Engineer: The target is tRNA (adenine(22)-N(1))-methyltransferase from Megamonas: MLGSRLKTVADFVPPKSIIADIGTDHGYLPIELIKSGKCPKAIAGDVNEGPYLAAKRSVRDAGLLSKIDIRLGSGLSILQKNEVDIAIFCGMGGNLIRQLLIDEPDIVNSLKGLILQPQQGYSALRHYLYEINWHIADEAIAKEDGRIYQIIYAVPGKADMPSEIEFEIGPILNSKRPPLFAEMVNEFITKANRSLKGMNKSEKARASQHYVDLQNYVQKLEALL

The starting minibinder, 63 residues long, is: MKRKPKRVFKEGDRYFAEYPDGRIYEVAPLAPYVNDNDEIVVDDFFDADEDGEPNEELARRRR

Backbone model:
């Protein structure tokens, strides 16, 4: 059974989609998507042999080797154009996800959607989606073991550019204001204020433009609450 | 519990944490800054084994 983080990811998967789970966690997500009848088949991949073999064992033990293809390789390079509808990236840093998308533009352009759960590095990842003429169609917040996670559903097509702060905290999260939104924003504020406190003890940092920029960043976050 | 890295360094716009055992992880700190000792300081740091992106090639080069 999936925890709330991966359950929230699974809820974004359109019915009858063929999906690729990039950097799979033992194949648990694609196994659940097949068993629930949401997906007719799936691909799961990892660049590392250990996780690859672990996923293959889990899928075999579930009796699903005929429906879930486990592949060894980096990111989207395991796919052919138009082979899947949706690519899913969970439990990775946002900069890594961004790089894996940069590496395979033809594969990305053949997809109908991306479901992303970055561990950090949210702003660069969101900004990149808009740079390549994709946009964010929906977002959610999950909480698991006391930790907050952002889940992003992106689709092809141009849309209005989010504000700078929305690249960090999510344009759809900002408009929807789900129950965990304020807690998430307060976590950003707390982290930024910790850095400001440390910078106040440093002559170089206190005198920097970065110090002023971080103060303004905190003010923008506070205005959301 | 989070373990403190030996140091944090930057390559281009990307940040990395080096640990005493020689492991290097890519990290994405929210508000990094440079202190008076020219050290990169991060105030919100995840456990590299849980949240970091390992970089085995960079670790080999820096050994």
């Amino acid at each position: 059974m999936l925890g709330s983080r991966l359950k929230t990811v699974a809820d974004f998967v359109p019915p009858k989609s063929i999906i690729a789970d990039i950097g799979t966690d033992h194949g648990y997500l694609p196994i659940e998507l097949i068993k629930s009848g949401k997906c007719p088949k799936a691909i799961a991949g990892d660049v590392n042999e250990g996780p690859y073999l672990a996923a293959k064992r889990s899928v075999r033990d579930a009796g699903l080797l005929s429906k879930i293809d486990i592949r060894l390789g980096s990111g989207l390079s395991i796919l052919q154009k138009n082979e899947v509808d949706i690519a899913i990236f969970c439990g990775m840093g946002g900069n890594l996800i961004r790089q894996l998308l940069i590496d395979e533009p033809d594969i990305v352009n053949s997809l109908k959607g991306l479901i992303l759960q970055p561990q950090q590095g949210y702003s660069a990842l969101r900004h990149y989606l808009y740079e390549i003429n994709w946009h964010i169609a929906d977002e959610a917040i999950a909480k698991e073991d006391g930790r907050i996670y952002q889940i992003i559903y992106a689709v092809p097509g141009k849309a209005d550019m989010p504000s700078e702060i929305e690249f960090e905290i999510g344009p759809i999260l900002n408009s929807k204001r789900p129950p965990l939104f304020a807690e998430m924003v307060n976590e950003f504020i707390t982290k930024a204020n910790r850095s400001l406190k440390g910078m106040n003890k440093s002559e170089k940092a206190r005198a920097s433009q970065h110090y002023v920029d971080l103060q303004n960043y905190v003010q923008k976050l506070e205005a959301l609450l | 519990m989070k373990r403190k890295p030996k140091r944090v360094f930057k390559e281009g716009d990307r940040y990395f944490a080096e640990y005493p055992d020689g492991r290097i992880y890519e990290v994405a700190p929210l508000a990094p800054y440079v202190n008076d000792n020219d050290e990169i300081v991060v105030d919100d740091f995840f456990d590299a084994d849980e949240d970091g992106e390992p970089n085995e090639e960079l670790a080999r080069r820096r050994r």

Where does it sit?

Analyst: It lies along the target's helical stretch from Lys191 to Tyr217, which is rich in lysine. Its loops also reach target Gln120, Arg147 and the start of a helix just after Gly93. Nothing here is measured: structures and outcomes alike come from computer prediction.

Engineer: The first candidate combines Y33G, E50A, D51E and E53Q. What do those binder residues touch?

Analyst: Tyr33 rests on target Ser195, Gly198, Met199 and Ala205, and Glu50 grazes Gln119. Asp51 pairs with Arg147, while Glu53 hydrogen-bonds to Gly93's backbone. The candidate ranks far lower, with no reliable placement. Losing the ring and an acid may both matter.

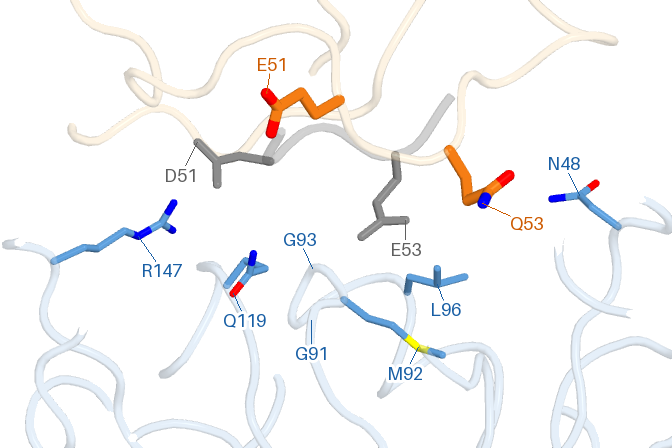
E53Q and D51E overlaid on the parent's pose near target Gly93 and Arg147, with old side chains gray, new ones orange and target residues blue. Each close-up shows one of several predicted models, with close polar atoms joined by dashes; the text follows the consensus of the predictions, so the two can differ.

Engineer: What about R14M, Y33K, E50D and E53Y?

Analyst: Arg14 only brushes target Gln99, and the others are as just described. Predicted binding is greatly reduced, and the pose is uncertain. Lysine may be a poor substitute for a ring lying flat against a helix.

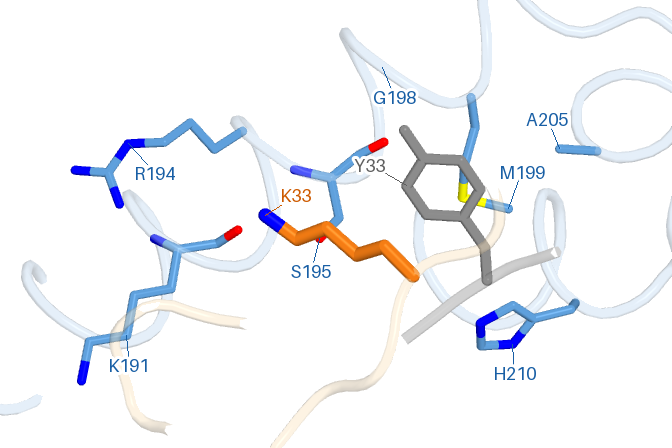
Y33K overlaid on the parent's pose near target Gly198, Met199 and Ala205.

Engineer: And D36H, D43Q, E50H and E53F?

Analyst: Asp36 hydrogen-bonds to target Ser202 and the backbone of Glu203 and Lys204, and Asp43 pairs with Arg194. Glu50 and Glu53 go too. This ranks far worse, without a dependable pose, plausibly because so many acids disappear from a largely basic site.

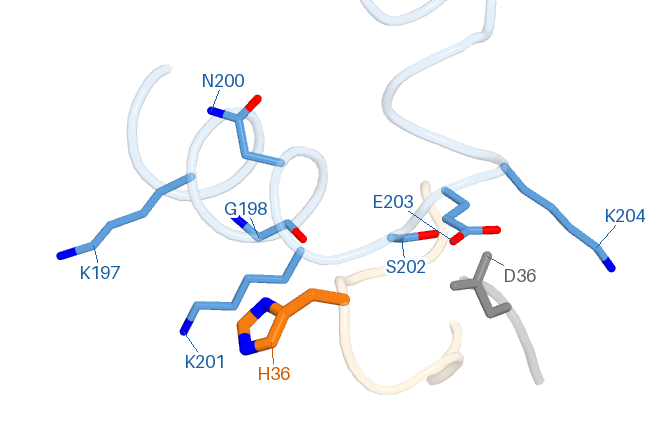
D36H overlaid on the parent's pose beside target Ser202, Glu203 and Lys204.

Engineer: Suppose the replacements are D43S and D51T.

Analyst: Those aspartates form salt bridges with target Arg194 and Arg147. The candidate is predicted to bind worse. Its placement is unclear, but short, neutral side chains presumably cannot supply the same attraction.

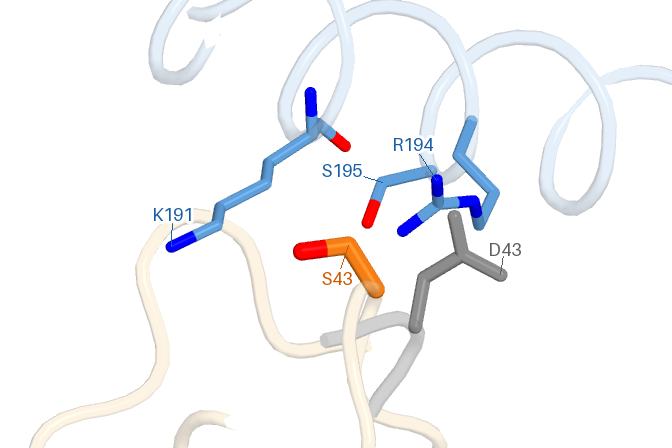
D43S near target Lys191, Arg194 and Ser195.

Engineer: How do A31M and D51W fare?

Analyst: Ala31 sits against target Leu214, its backbone bonded to Ser195, and Asp51 holds Arg147. The pair ranks lower and yields no trustworthy pose. Crowding or the lost charge could be responsible.

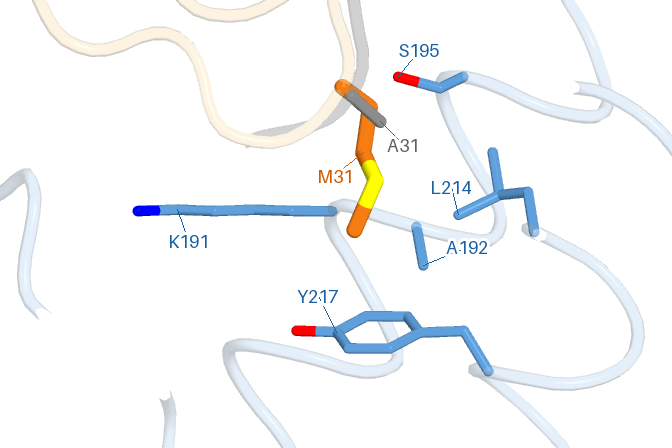
A31M near target Ser195, Leu214 and Tyr217.

Engineer: And A31K with F46Y?

Analyst: Ala31 occupies that spot by Leu214, while Phe46 skims target Gln120 and Lys191. Predicted binding is sharply reduced, with no settled pose. Like methionine, lysine may be too long for position 31, though neither appears alone.

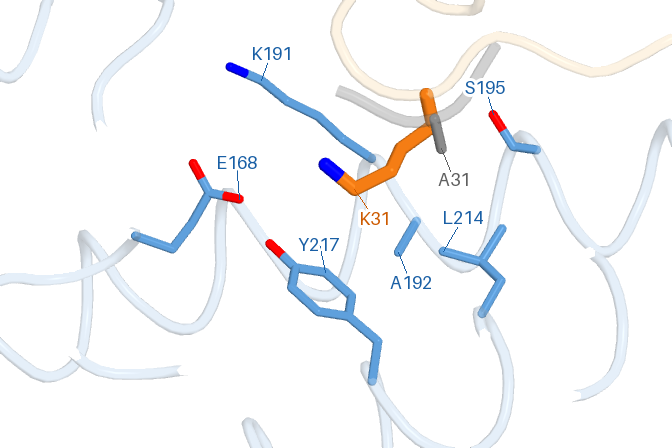
A31K overlaid on the parent's pose near target Lys191, Ser195 and Leu214.

Engineer: What happens with L30V, P32A, V34E and F45E?

Analyst: Leu30 leans on target Phe188 and Lys191, and Pro32's backbone bonds to His210. Val34 grazes Ser202 and Ala205, and Phe45 has no lasting contact. This candidate is predicted to bind far better and becomes the parent sequence.

The binder shifts. Val30 takes over Ala31's contacts with target Ser195 and Leu214, and the backbones of Pro29 and Ala32 both bond to His210. Glu34 pairs with Lys204, Glu45 lies against Arg194, and Asp51 reaches Lys191. A closer fit and better charge matching probably help, but no single replacement can take the credit.

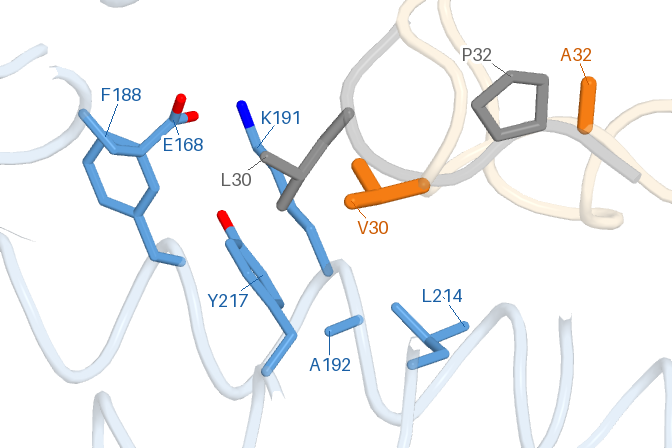
L30V and P32A near target Phe188, Lys191 and Leu214.

Engineer: From that parent, what do A32M and E53K do?

Analyst: Ala32 bonds to target His210, and Glu53 now hydrogen-bonds to the backbone of Asn95 and Leu96. Together the replacements are predicted to diminish binding greatly. Met32 keeps its bond, but Lys53 loses contact and the pose moves. Backbone NH groups at a helix's start welcome an acid, which likely makes lysine a mismatch.

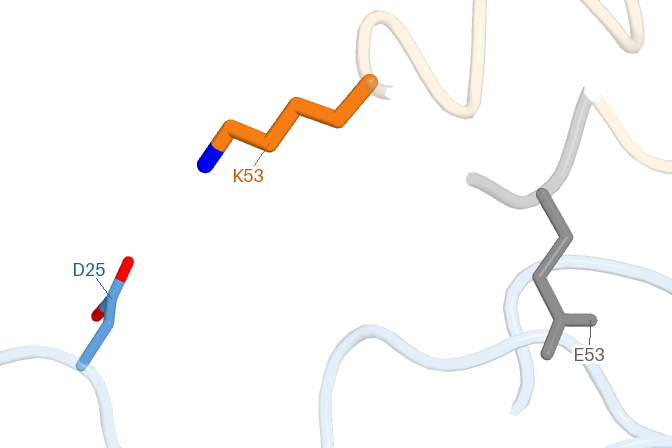
E53K, with the old binder overlaid on the new pose, near target Asp25.

Engineer: How about Y33L and E45H?

Analyst: Tyr33 covers target Gly198, Met199 and Ala205, and Glu45 touches Arg194. The result ranks much lower. Leu33 no longer reaches Ala205, and although His45 stays against Arg194, binder Asp43 stops packing there. Reduced coverage and a missing acid are both plausible causes.

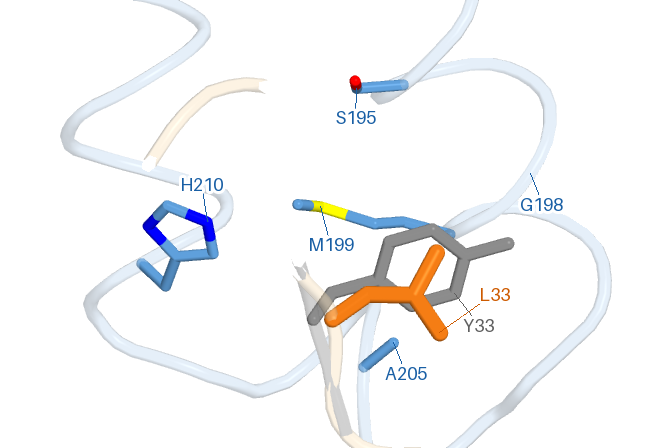
Y33L beside target Gly198, Met199 and Ala205.

Engineer: Take Y33H, N35L, D36N and E53G.

Analyst: Tyr33 covers its patch, Asn35 brushes target Ser202 and Lys204, and Asp36 and Glu53 grip target backbone. Predicted binding is heavily reduced. The binder adopts a different pose, with His33 on His210 and the other replaced positions out of contact. Separate anchors seem to fail together.

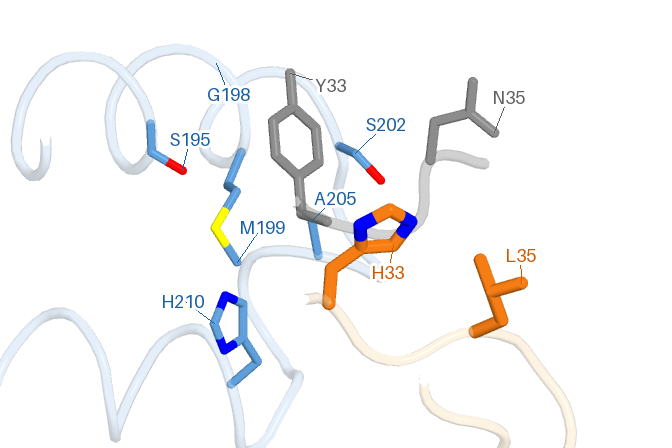
Y33H and N35L near target Met199, Ser202 and His210.

Engineer: And A32M, E34M, D36E and G52L?

Analyst: The backbones of Ala32 and Gly52 bond to target His210 and Gln120. Glu34 pairs with Lys204, and Asp36 holds the turn at Ser202. This ranks far worse, with no convincing placement. Glu36 retains the charge but may overreach, and the lost acid at 34 could matter equally.

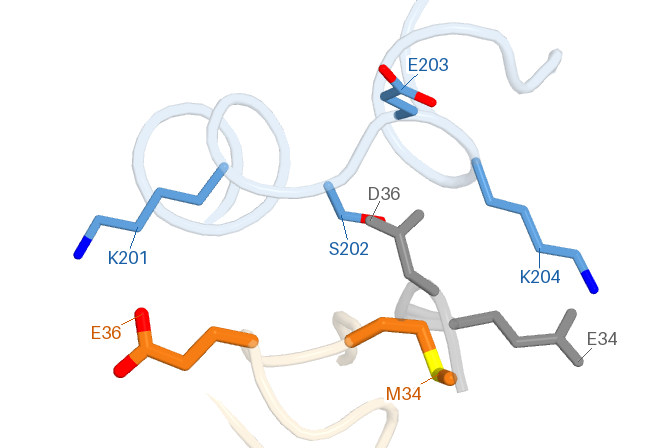
D36E and E34M overlaid on the parent's pose near target Ser202 and Lys204.

Engineer: What of K4E with E50L?

Analyst: Lys4 makes no steady contact, and Glu50 rests on target Arg147. Predicted binding is essentially unchanged, so the parent sequence stays. Leu50 keeps the packing and adds a backbone bond to Arg147, which also pairs with Asp51. Position 50 apparently needs no acid.

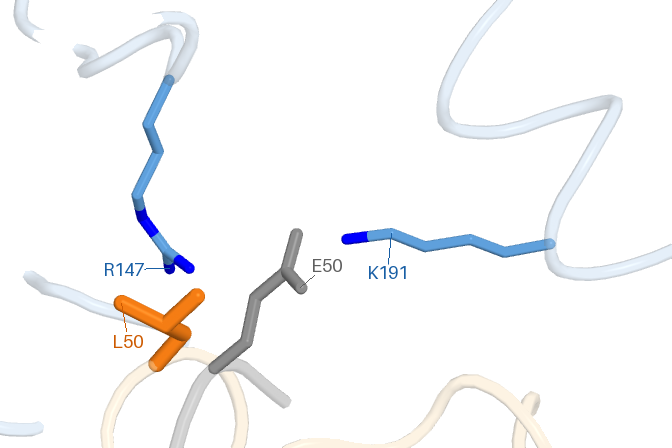
E50L near target Arg147 and Lys191.

Engineer: Then V8A with E50R?

Analyst: Val8 has no stable target contact, and Glu50 again starts against Arg147. The candidate ranks higher and becomes the parent sequence. Arg50 packs on Arg147 despite their like charges, and its backbone bonds to target Gln120. That bond may help, though Ala8, still out of contact, could contribute indirectly.

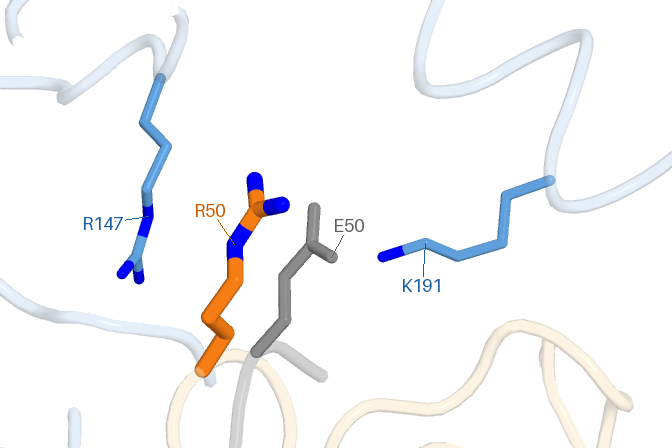
E50R near target Arg147 and Lys191.

Engineer: How do D43Y and E45Y compare?

Analyst: Both acids touch target Arg194, Asp43 through a salt bridge. With tyrosines, the candidate is predicted to bind worse. Tyr43 lies on Arg194 and Ser195, Tyr45 loses contact, and the binder shifts, giving up bonds to Gln120. Packing seems a poor trade for charge here.

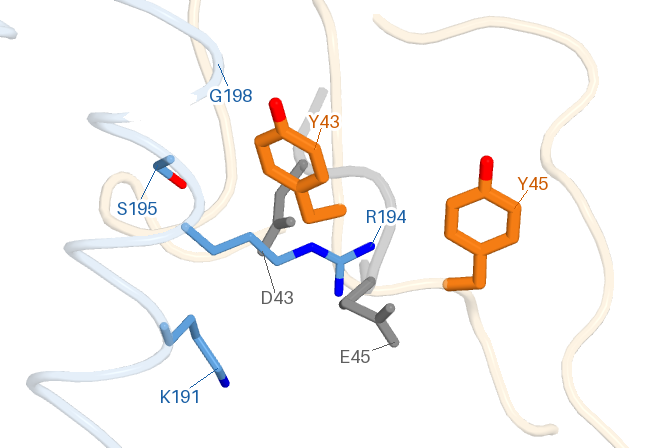
D43Y and E45Y near target Arg194 and Ser195.

Engineer: And E45D with D51Y?

Analyst: Glu45 rests on target Arg194, while Asp51 pairs with Lys191 and bonds through its backbone to Gln120. Predicted binding is reduced. Asp45 gains a salt bridge to Arg194, but Tyr51 moves onto Gln119, and binder Arg50, Gly52 and Glu53 lose hydrogen bonds. Disturbing that loop probably outweighs the gain.

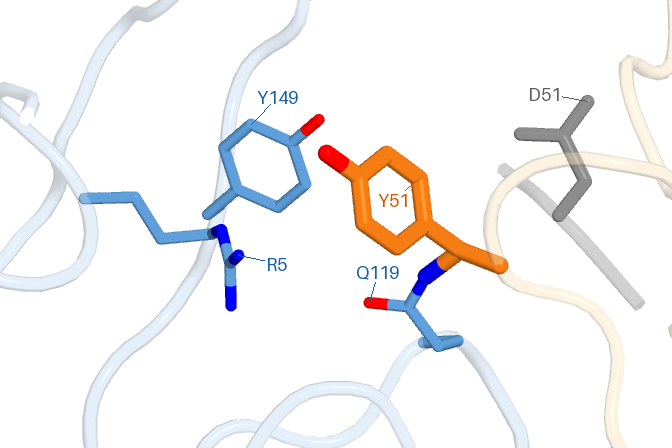
D51Y, with the old binder overlaid on the new pose, near target Gln119 and Tyr149.

Engineer: Consider P29D, E45D, R50E and E53F.

Analyst: Pro29 bonds to target His210, Glu45 touches Arg194, Arg50 meets Gln120 and Arg147, and Glu53 caps the helix at Asn95. The combination ranks lower. In a shifted pose, Asp29 keeps its backbone bond and Asp45 pairs with Arg147, but Glu50 and Phe53 lose contact. Phenylalanine cannot cap a helix, which may be part of the cost.

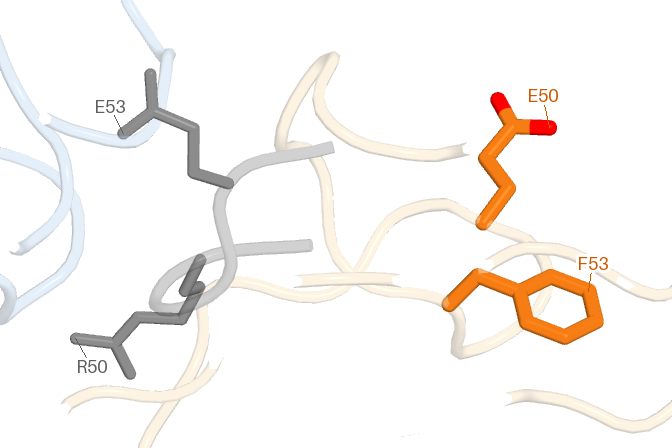
E53F and R50E, with the old binder overlaid on the new pose and no target residue close enough to show.

Engineer: What about D44P and G52A?

Analyst: Asp44 has no steady partner in this parent, and Gly52's backbone bonds to target Gln120. These replacements are predicted to boost binding and are carried forward. Pro44 makes no contact and Ala52 merely grazes Gln120, so contacts don't explain the gain. Both residues might stiffen the loop.

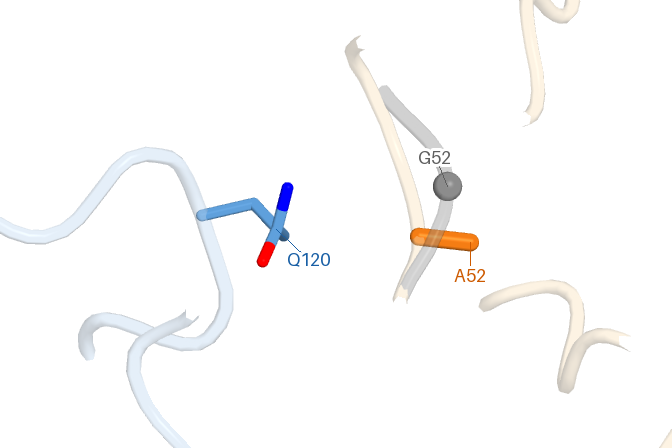
G52A beside target Gln120.

Engineer: And E34P with D51N?

Analyst: Glu34 and Asp51 form salt bridges with target Lys204 and Lys191. The candidate ranks far lower. Pro34 only skims Ser202 and Ala205, Asn51 hydrogen-bonds to Arg147 instead, and binder Arg50 and Glu53 lose contacts. Removing both charge pairs likely hurts, and proline may also distort its strand.

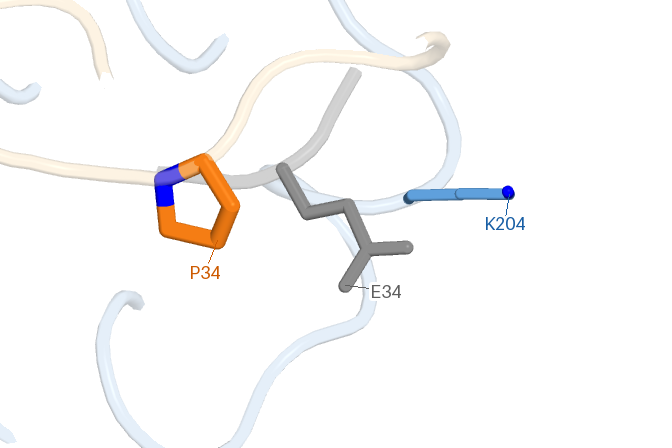
E34P beside target Lys204.

Engineer: Which design comes out best overall?

Analyst: The one carrying V8A, L30V, P32A, V34E, D44P, F45E, E50R and G52A. It has a confidently modelled interface and is predicted to bind far better than the start.

Its sequence is: MKRKPKRAFKEGDRYFAEYPDGRIYEVAPVAAYENDNDEIVVDPEFDADRDAEPNEELARRRR

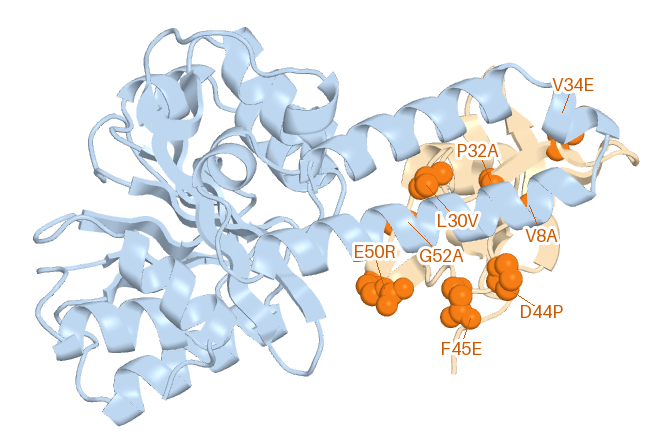
The final complex, with the target pale blue, the binder pale orange and side chains that differ from the start as orange spheres.

Engineer: So what does this target want from a binder?

Analyst: The predictions favor a compact hydrophobic center flanked by acids, though every replacement is judged in combination. Binder Val30 fits against target Lys191, Ala192 and Leu214, and Tyr33 spreads over Gly198, Met199 and Ala205. The backbone at 29 and 32 holds His210.

Binder Asp36 and Glu53 grip target backbone near Ser202 and Asn95. Glu34 and Asp38 meet Lys204, Asp43 and Glu45 meet Arg194, and Asp51 meets Lys191. Position 50 tolerates leucine or arginine against Arg147, and Pro44 with Ala52 is favored in the loop.

The predictions argue against long side chains at 31 or 32, replacing Tyr33, and stripping the acids from 34, 36, 43, 51 or 53.